# Shaping a nanobody against a RusA endodeoxyribonuclease

The starting design is a 119-residue nanobody that sits against helix and loop residues of a RusA family crossover junction endodeoxyribonuclease from Cereibacter sphaeroides.

Target: MERPMQTISFTIPGKPFAWRRARSHGKIRFKDKATEAHEATLQAIALQHFPVPLEGPVKLTVRAVFKIPVSWSKKKAAALFGRPHTQKPDLSNLIKHVEDGLNRIAWVDDGQIAKYGESEKVWGDKDEMIVWVEPQS

Starting nanobody: QVQLVESGGGLVQAGGSLRLSCAASGSISSINQMGWYRQAPGKQRELVATIISGGITAYADSVKGRFTISRDNAKNTVYLQMNSLKPEDTAVYYCRHVNLLTGSVDNYWGQGTQVTVSS

In silico complex, binder last:
Amino acid sequence: MERPMQTISFTIPGKPFAWRRARSHGKIRFKDKATEAHEATLQAIALQHFPVPLEGPVKLTVRAVFKIPVSWSKKKAAALFGRPHTQKPDLSNLIKHVEDGLNRIAWVDDGQIAKYGESEKVWGDKDEMIVWVEPQS
Amino acid sequence: QVQLVESGGGLVQAGGSLRLSCAASGSISSINQMGWYRQAPGKQRELVATIISGGITAYADSVKGRFTISRDNAKNTVYLQMNSLKPEDTAVYYCRHVNLLTGSVDNYWGQGTQVTVSS
Repeated sequence: MERPMQTISFTIPGKPFAWRRARSHGKIRFKDKATEAHEATLQAIALQHFPVPLEGPVKLTVRAVFKIPVSWSKKKAAALFGRPHTQKPDLSNLIKHVEDGLNRIAWVDDGQIAKYGESEKVWGDKDEMIVWVEPQS
Repeated sequence: QVQLVESGGGLVQAGGSLRLSCAASGSISSINQMGWYRQAPGKQRELVATIISGGITAYADSVKGRFTISRDNAKNTVYLQMNSLKPEDTAVYYCRHVNLLTGSVDNYWGQGTQVTVSS
């Protein structure tokens, strides 16, 4: 009897990066260098966790952690720790960056994302994004 | 169908080097990933190194800095340069290709080539 596939999770270190619209020059569309670099980092990490792209529907969950600036007061930092981050970038664009980077690595096509899990953007003690991909039966 | 032919395995002393090659033929236009896995006796097959069509690579922690994956697109060949070999690297090394089709994944394996590192 084949076991159900388990949730695959991994961490992207560094400041959470958000999707940006591609720029155009004539008929050619291209990404800015920052987007290319962050996608390359995401993809290199993902290749270690997805030996084969998943087939079938998946649930995607993203947690973005923004480091509380060390220059802020201890009182302000304590009040914010673990609380919702309500500044730019938008959570939807953070998720889209992850979707674009995982396309053709974690799954064959973005259409396989049939569900989003409880995703959030919070203040914390270090910059990171945590990603969960769960096969759905 | 894709056929994979591995070469370059053998016996080598610790500290030595080997270069593995894997040539792909057949229906190769949709190759997305190329890579190397290994399996020691009694152990599960594990990733060693992989490269995608855009050139992004990933390595197992145990081989970083010692092994280098590369590809020659003109020859449809992937290479694994293995330096500073250790007895722990002894395994059967398998070439692997992932082809993407609309809505599906085709996963191809080579027959394996033995690498033995003596102390």

Numbering is sequential along each chain, with no antibody scheme. Every structure and effect here is computed, inferred by comparing predicted interfaces, and none is measured.

In CDR2, T50, I52, I56 and A58 gather around target L47. I56 also reaches target A40, Q43 and A44, and the Y59 backbone hydrogen-bonds to target Q48. In CDR3, R96 engages target P51, L100 rests against target R104, and V105 covers target V52, P53 and E55.

Each step alters the incumbent, the best design so far. Residues belong to the nanobody unless marked as the target's.

## Step 1

What do I56Y in CDR2 and R96L in CDR3 do together? They rank far worse, and the model cannot place the nanobody reliably. Tyrosine may be too bulky for the helical patch that I56 covers, while leucine cannot make R96's hydrogen bond to the target P51 backbone.

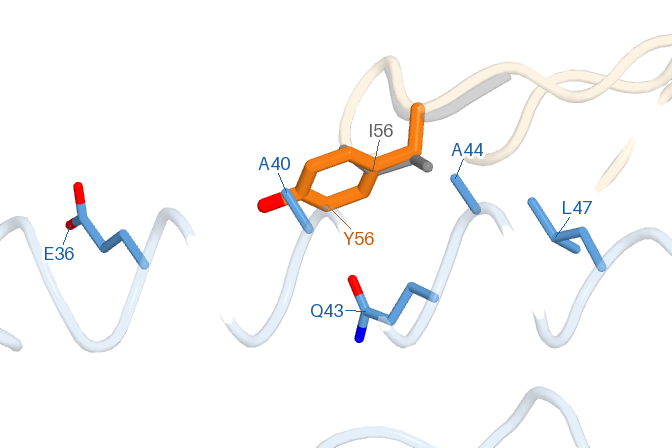
I56Y overlaid on the earlier pose near target A40, Q43, A44 and L47, with the old side chain gray, the new one orange and target residues blue. Dashes in these pictures mark polar contacts in a single prediction; some don't hold up in repeat predictions, and the text doesn't count them.

## Step 2

How does the starting design take I52V, L100Y and S104A? Predicted affinity is much lower, with no dependable pose. Valine shortens a side chain touching target L47, and tyrosine puts a ring where leucine meets target R104. S104 only grazes the target, making it a less likely cause.

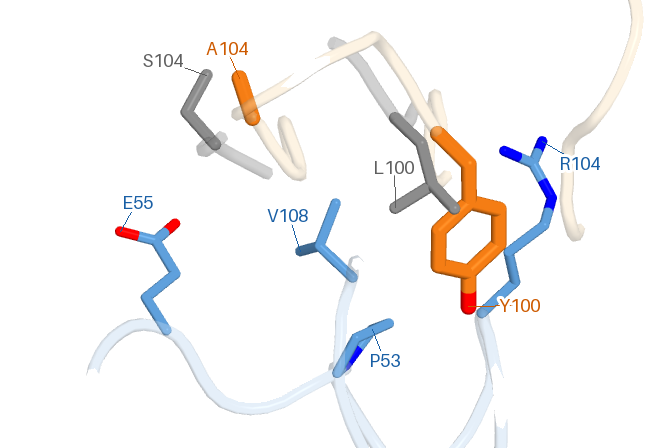
L100Y and S104A overlaid on the earlier pose near target P53, E55, R104 and V108.

## Step 3

What if CDR2 becomes more polar, through I52T and I56S? The pair ranks worse and leaves the placement uncertain. Both isoleucines touch target L47, so smaller hydroxyl-bearing side chains probably give up nonpolar cover on the helix.

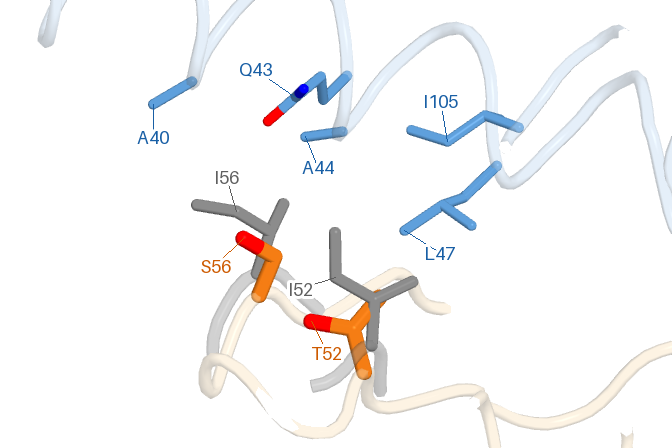
I56S and I52T overlaid on the earlier pose near target A40, Q43, A44, L47 and I105.

## Step 4

How does CDR3 respond to L100G with V105I? The calculation strongly disfavors them and finds no convincing arrangement. Glycine removes the side chain lying against target R104, and isoleucine adds bulk beside target V52, P53 and E55. Either could be responsible.

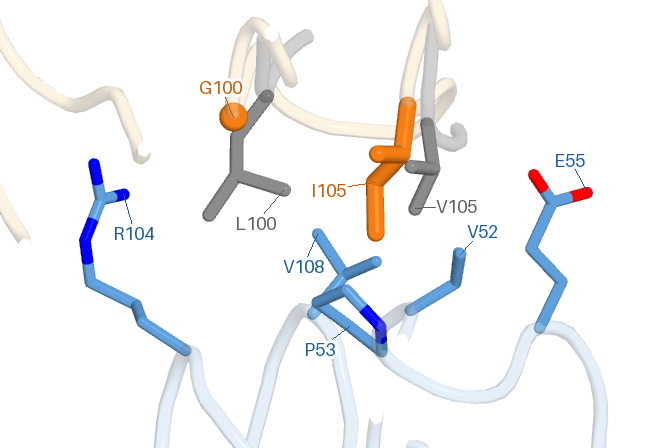
V105I and L100G overlaid on the earlier pose near target V52, P53, E55 and R104.

## Step 5

What follows from Q33R in CDR1 with R96K? The pair is expected to enhance affinity and becomes the incumbent. Where Q33 only skims the surface, R33 lies against target L47 and P53 and hydrogen-bonds to the backbone of target F50, P51, R104 and I105. Arginine's length and multiple donors suit exposed carbonyls, which plausibly explains the gain.

N32 also gains a hydrogen bond to the target R104 backbone. These additions seem to outweigh K96 losing the bond to target P51 and V105 leaving target P53.

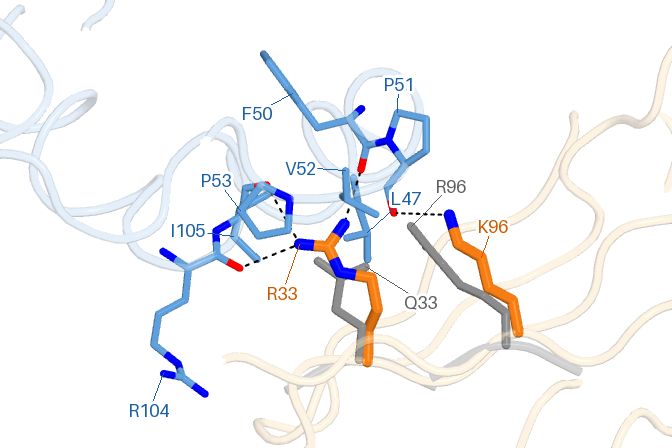
Q33R and R96K near target L47, F50, P51, P53, R104 and I105.

## Step 6

Where do A58N, L100M and S104Y take this design? It ranks far worse, without a trustworthy pose. Asparagine brings a polar group to alanine's spot beside target L47, and methionine replaces the branched leucine against target P53 and R104. With the peripheral S104 also enlarged, the cause stays unresolved.

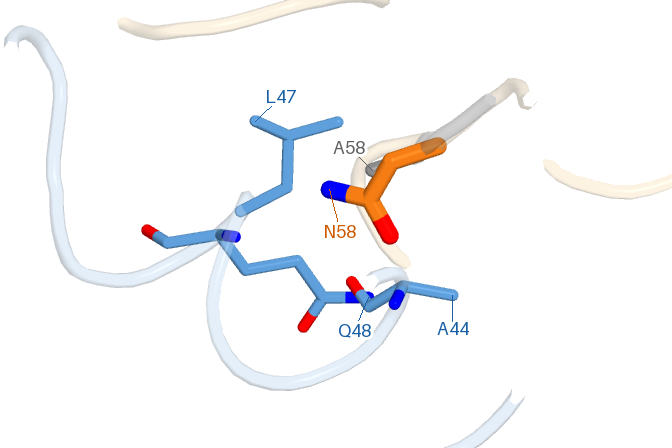
A58N overlaid on the earlier pose near target A44, L47 and Q48.

## Step 7

What is the effect of R33Y, S104K and V105N? They are expected to reduce affinity sharply, and the docking becomes unreliable. Tyrosine cannot reproduce arginine's fan of hydrogen bonds, a likely cost. Asparagine also puts a polar group beside target V52, while lysine lands at the margin near target E55.

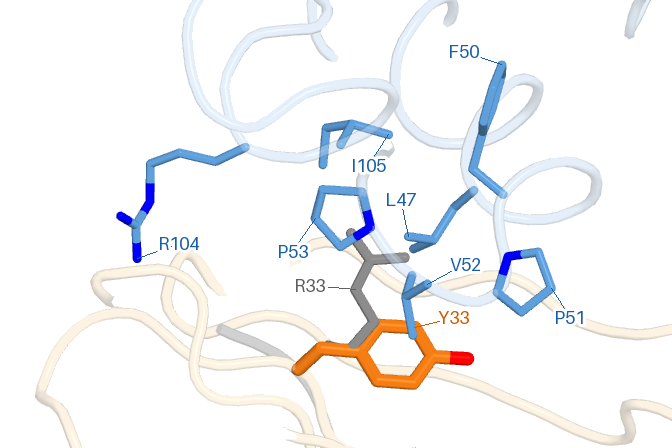
R33Y overlaid on the earlier pose near target F50, P51, R104 and I105.

## Step 8

How do I52N, K96R and N107D fare? The calculation favors them, and all are carried forward. N52 gives up close contact with target L47 and I105, while positions 96 and 107 remain only lightly engaged, so the substituted residues' contacts do not explain the gain. A small resettling may: I31 now meets target R104, I56 meets target L47 and V105 regains target P53, although N32 loses its hydrogen bond.

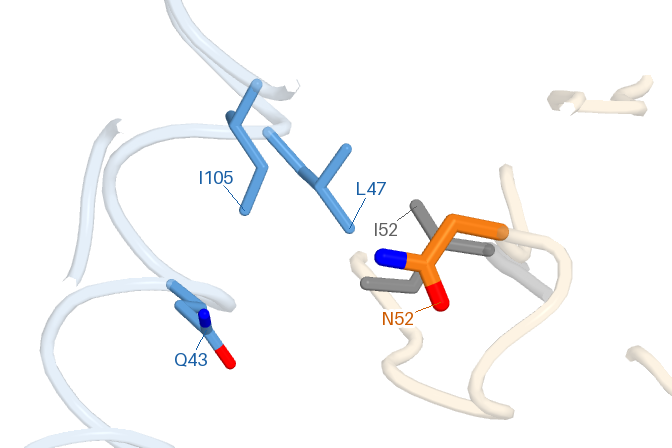
I52N near target Q43, L47 and I105.

## Step 9

What happens with R33D, V105H and D107E? Predicted affinity falls steeply, and no credible pose emerges. Aspartate is short, negative and unable to donate to the carbonyls that R33 reaches. Histidine may also crowd target V52, P53 and E55, whereas position 107 has little contact to lose.

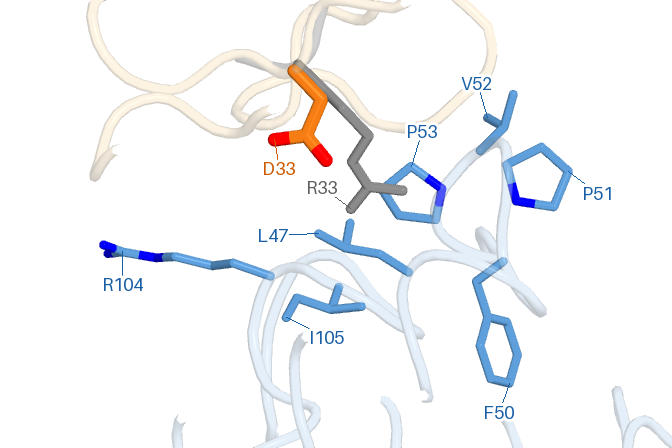
R33D overlaid on the earlier pose near target F50, P51, R104 and I105.

## Step 10

What comes of the nonpolar set I31V, A58V and S104L? It ranks worse. V31 still meets target R104, and L104 remains peripheral. V58 adds target A44 to its contacts, but neighboring Y59 loses its backbone hydrogen bond to target Q48. The extra bulk may nudge CDR2 out of position.

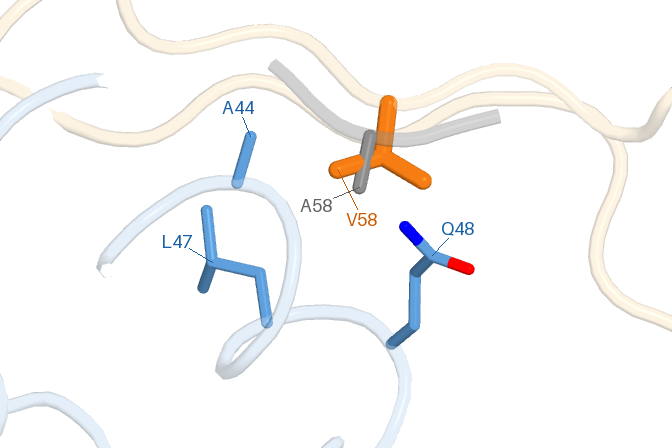
A58V near target A44, L47 and Q48.

## Step 11

How do S104Y and D107K compare with the incumbent? Predicted affinity is about the same, so the incumbent stays. Y104 only brushes target E55 and V108. K107 settles against target V52, but V105 loses that contact and I56 leaves target A40, changes that may cancel out.

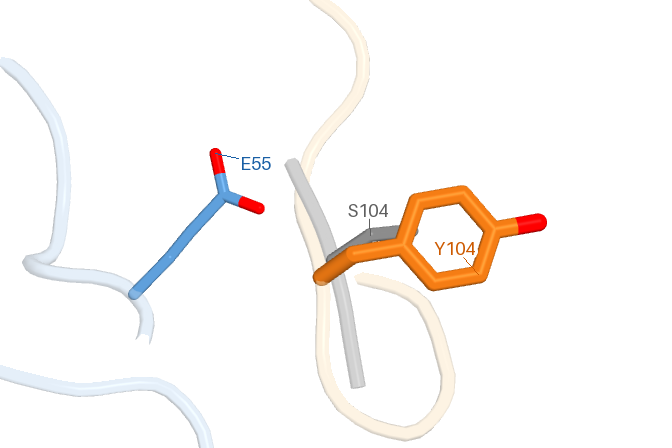
S104Y near target E55.

## Step 12

What about T102S, V105A and D106E, all in CDR3? This variant ranks better and is the new incumbent. Positions 102 and 106 have no lasting target contact before or after. A105 makes fewer nonpolar contacts than valine but keeps target P53, and its backbone hydrogen-bonds to target E55. A smaller side chain may ease the backbone's approach, though its contribution is not isolated.

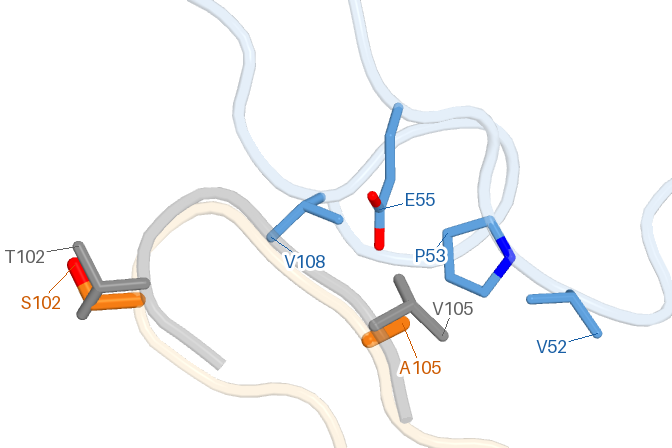
V105A and T102S near target V52, P53, E55 and V108.

## Step 13

What do L100N, L101I and A105S bring? Predicted affinity is much lower. S105 keeps alanine's contacts and adds a hydrogen bond to target E55. However, N100 retains only a faint touch on target P53 and R104, and I101 loses a marginal contact with target V108. The added bond apparently cannot offset the lost nonpolar packing.

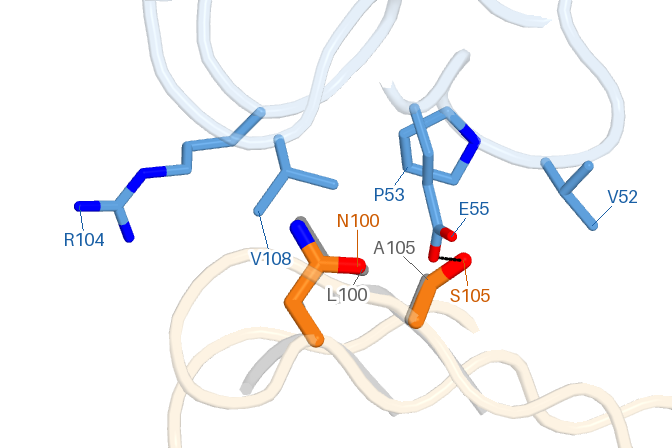
A105S and L100N near target P53, E55 and R104.

## Step 14

How does the design take A58F, Y59T and L100R? It is strongly disfavored by the calculation, with its position left in doubt. Phenylalanine may not fit where alanine meets target Q48, which Y59 only grazes. Arginine at 100 places a positive charge near target R104, inviting repulsion.

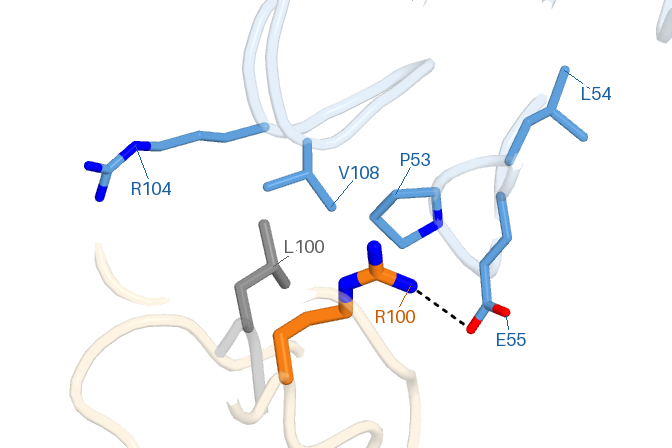
L100R near target P53, E55 and R104.

## Step 15

What about a negative charge, with L100E alongside T57V and S104Y? The combination is expected to reduce affinity. Glutamate might seem a partner for target R104, yet E100 loses that contact and keeps only target P53. Leucine probably suits the nonpolar stem of that arginine better. Y104 now leans on target E55, and V57 stays marginal.

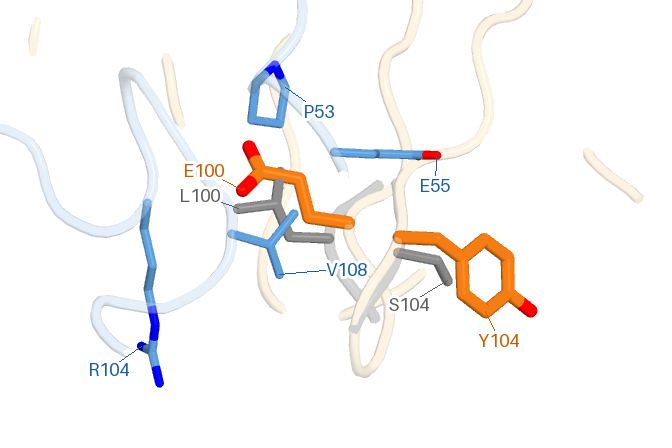
L100E and S104Y near target P53, E55 and R104.

## Step 16

What results from N99Q and L101G in CDR3? Predicted affinity is higher, and both are kept. Position 99 stays clear of the target and 101 merely grazes target V108, so the effect is probably indirect, perhaps through glycine's flexibility. S30 and N32 gain hydrogen bonds to target R104, and N52 meets target L47. In exchange, I31 leaves target R104 and L100 leaves target P53.

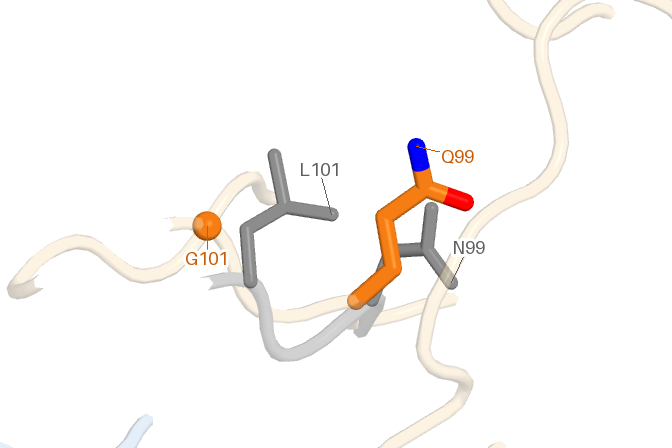
L101G and N99Q, with no target residue close enough to be drawn.

## Step 17

How do V98P and L100I fare? They rank far worse, and the model settles on no reliable placement. V98 lies against target V52, and proline there could distort CDR3. Isoleucine stays nonpolar but branches nearer the backbone, which may spoil leucine's fit against target R104 and V108.

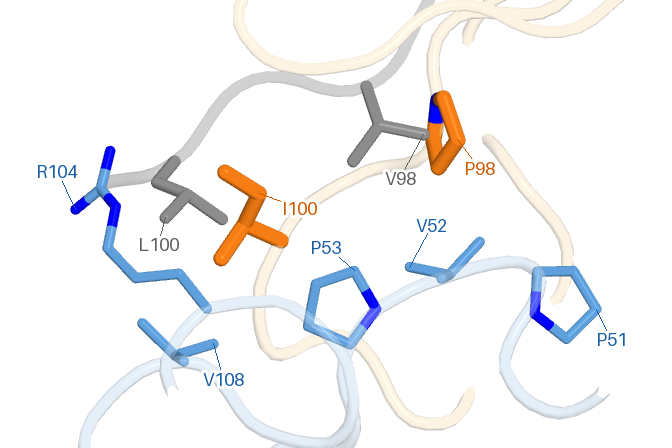
L100I and V98P overlaid on the earlier pose near target V52, R104 and V108.

## The resulting design

The best design comes from step 16 and carries the substitutions of steps 5, 8, 12 and 16, with position 96 back to arginine. It ranks far better than the start, and its interface is predicted with confidence.

Final nanobody: QVQLVESGGGLVQAGGSLRLSCAASGSISSINRMGWYRQAPGKQRELVATINSGGITAYADSVKGRFTISRDNAKNTVYLQMNSLKPEDTAVYYCRHVQLGSGSAEDYWGQGTQVTVSS

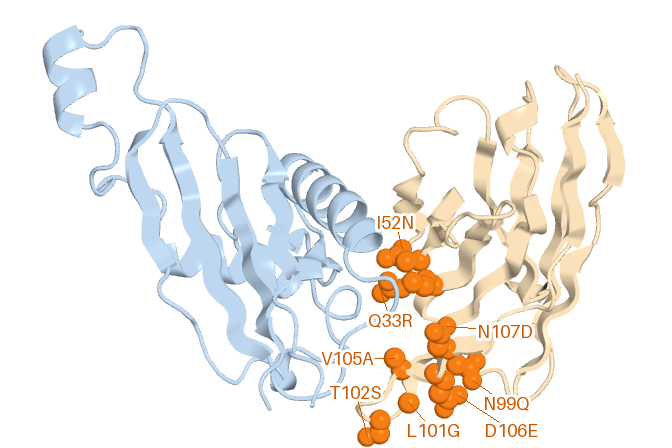
The whole final complex, with the target pale blue, the nanobody pale orange and side chains that differ from the start as orange spheres.

## What this target wants

The predictions favor arginine at 33, donating hydrogen bonds to the backbone of target F50, P51, R104 and I105, with polar S30 and N32 also engaging target R104. On the helix, they favor nonpolar I56 and small A58, with T50 and N52 beside target L47. In CDR3, they favor leucine at 100 against target R104 and V108, V98 and D107 against target V52, and a small alanine at 105, whose backbone bonds to target E55.

They argue against replacing R33, I56 or L100, against enlarging position 58, and against bulky side chains at 105. Every variant that replaces L100 ranks worse, whether the newcomer is charged, polar or nonpolar. Because substitutions always come in groups, these preferences are inferences from recurring patterns.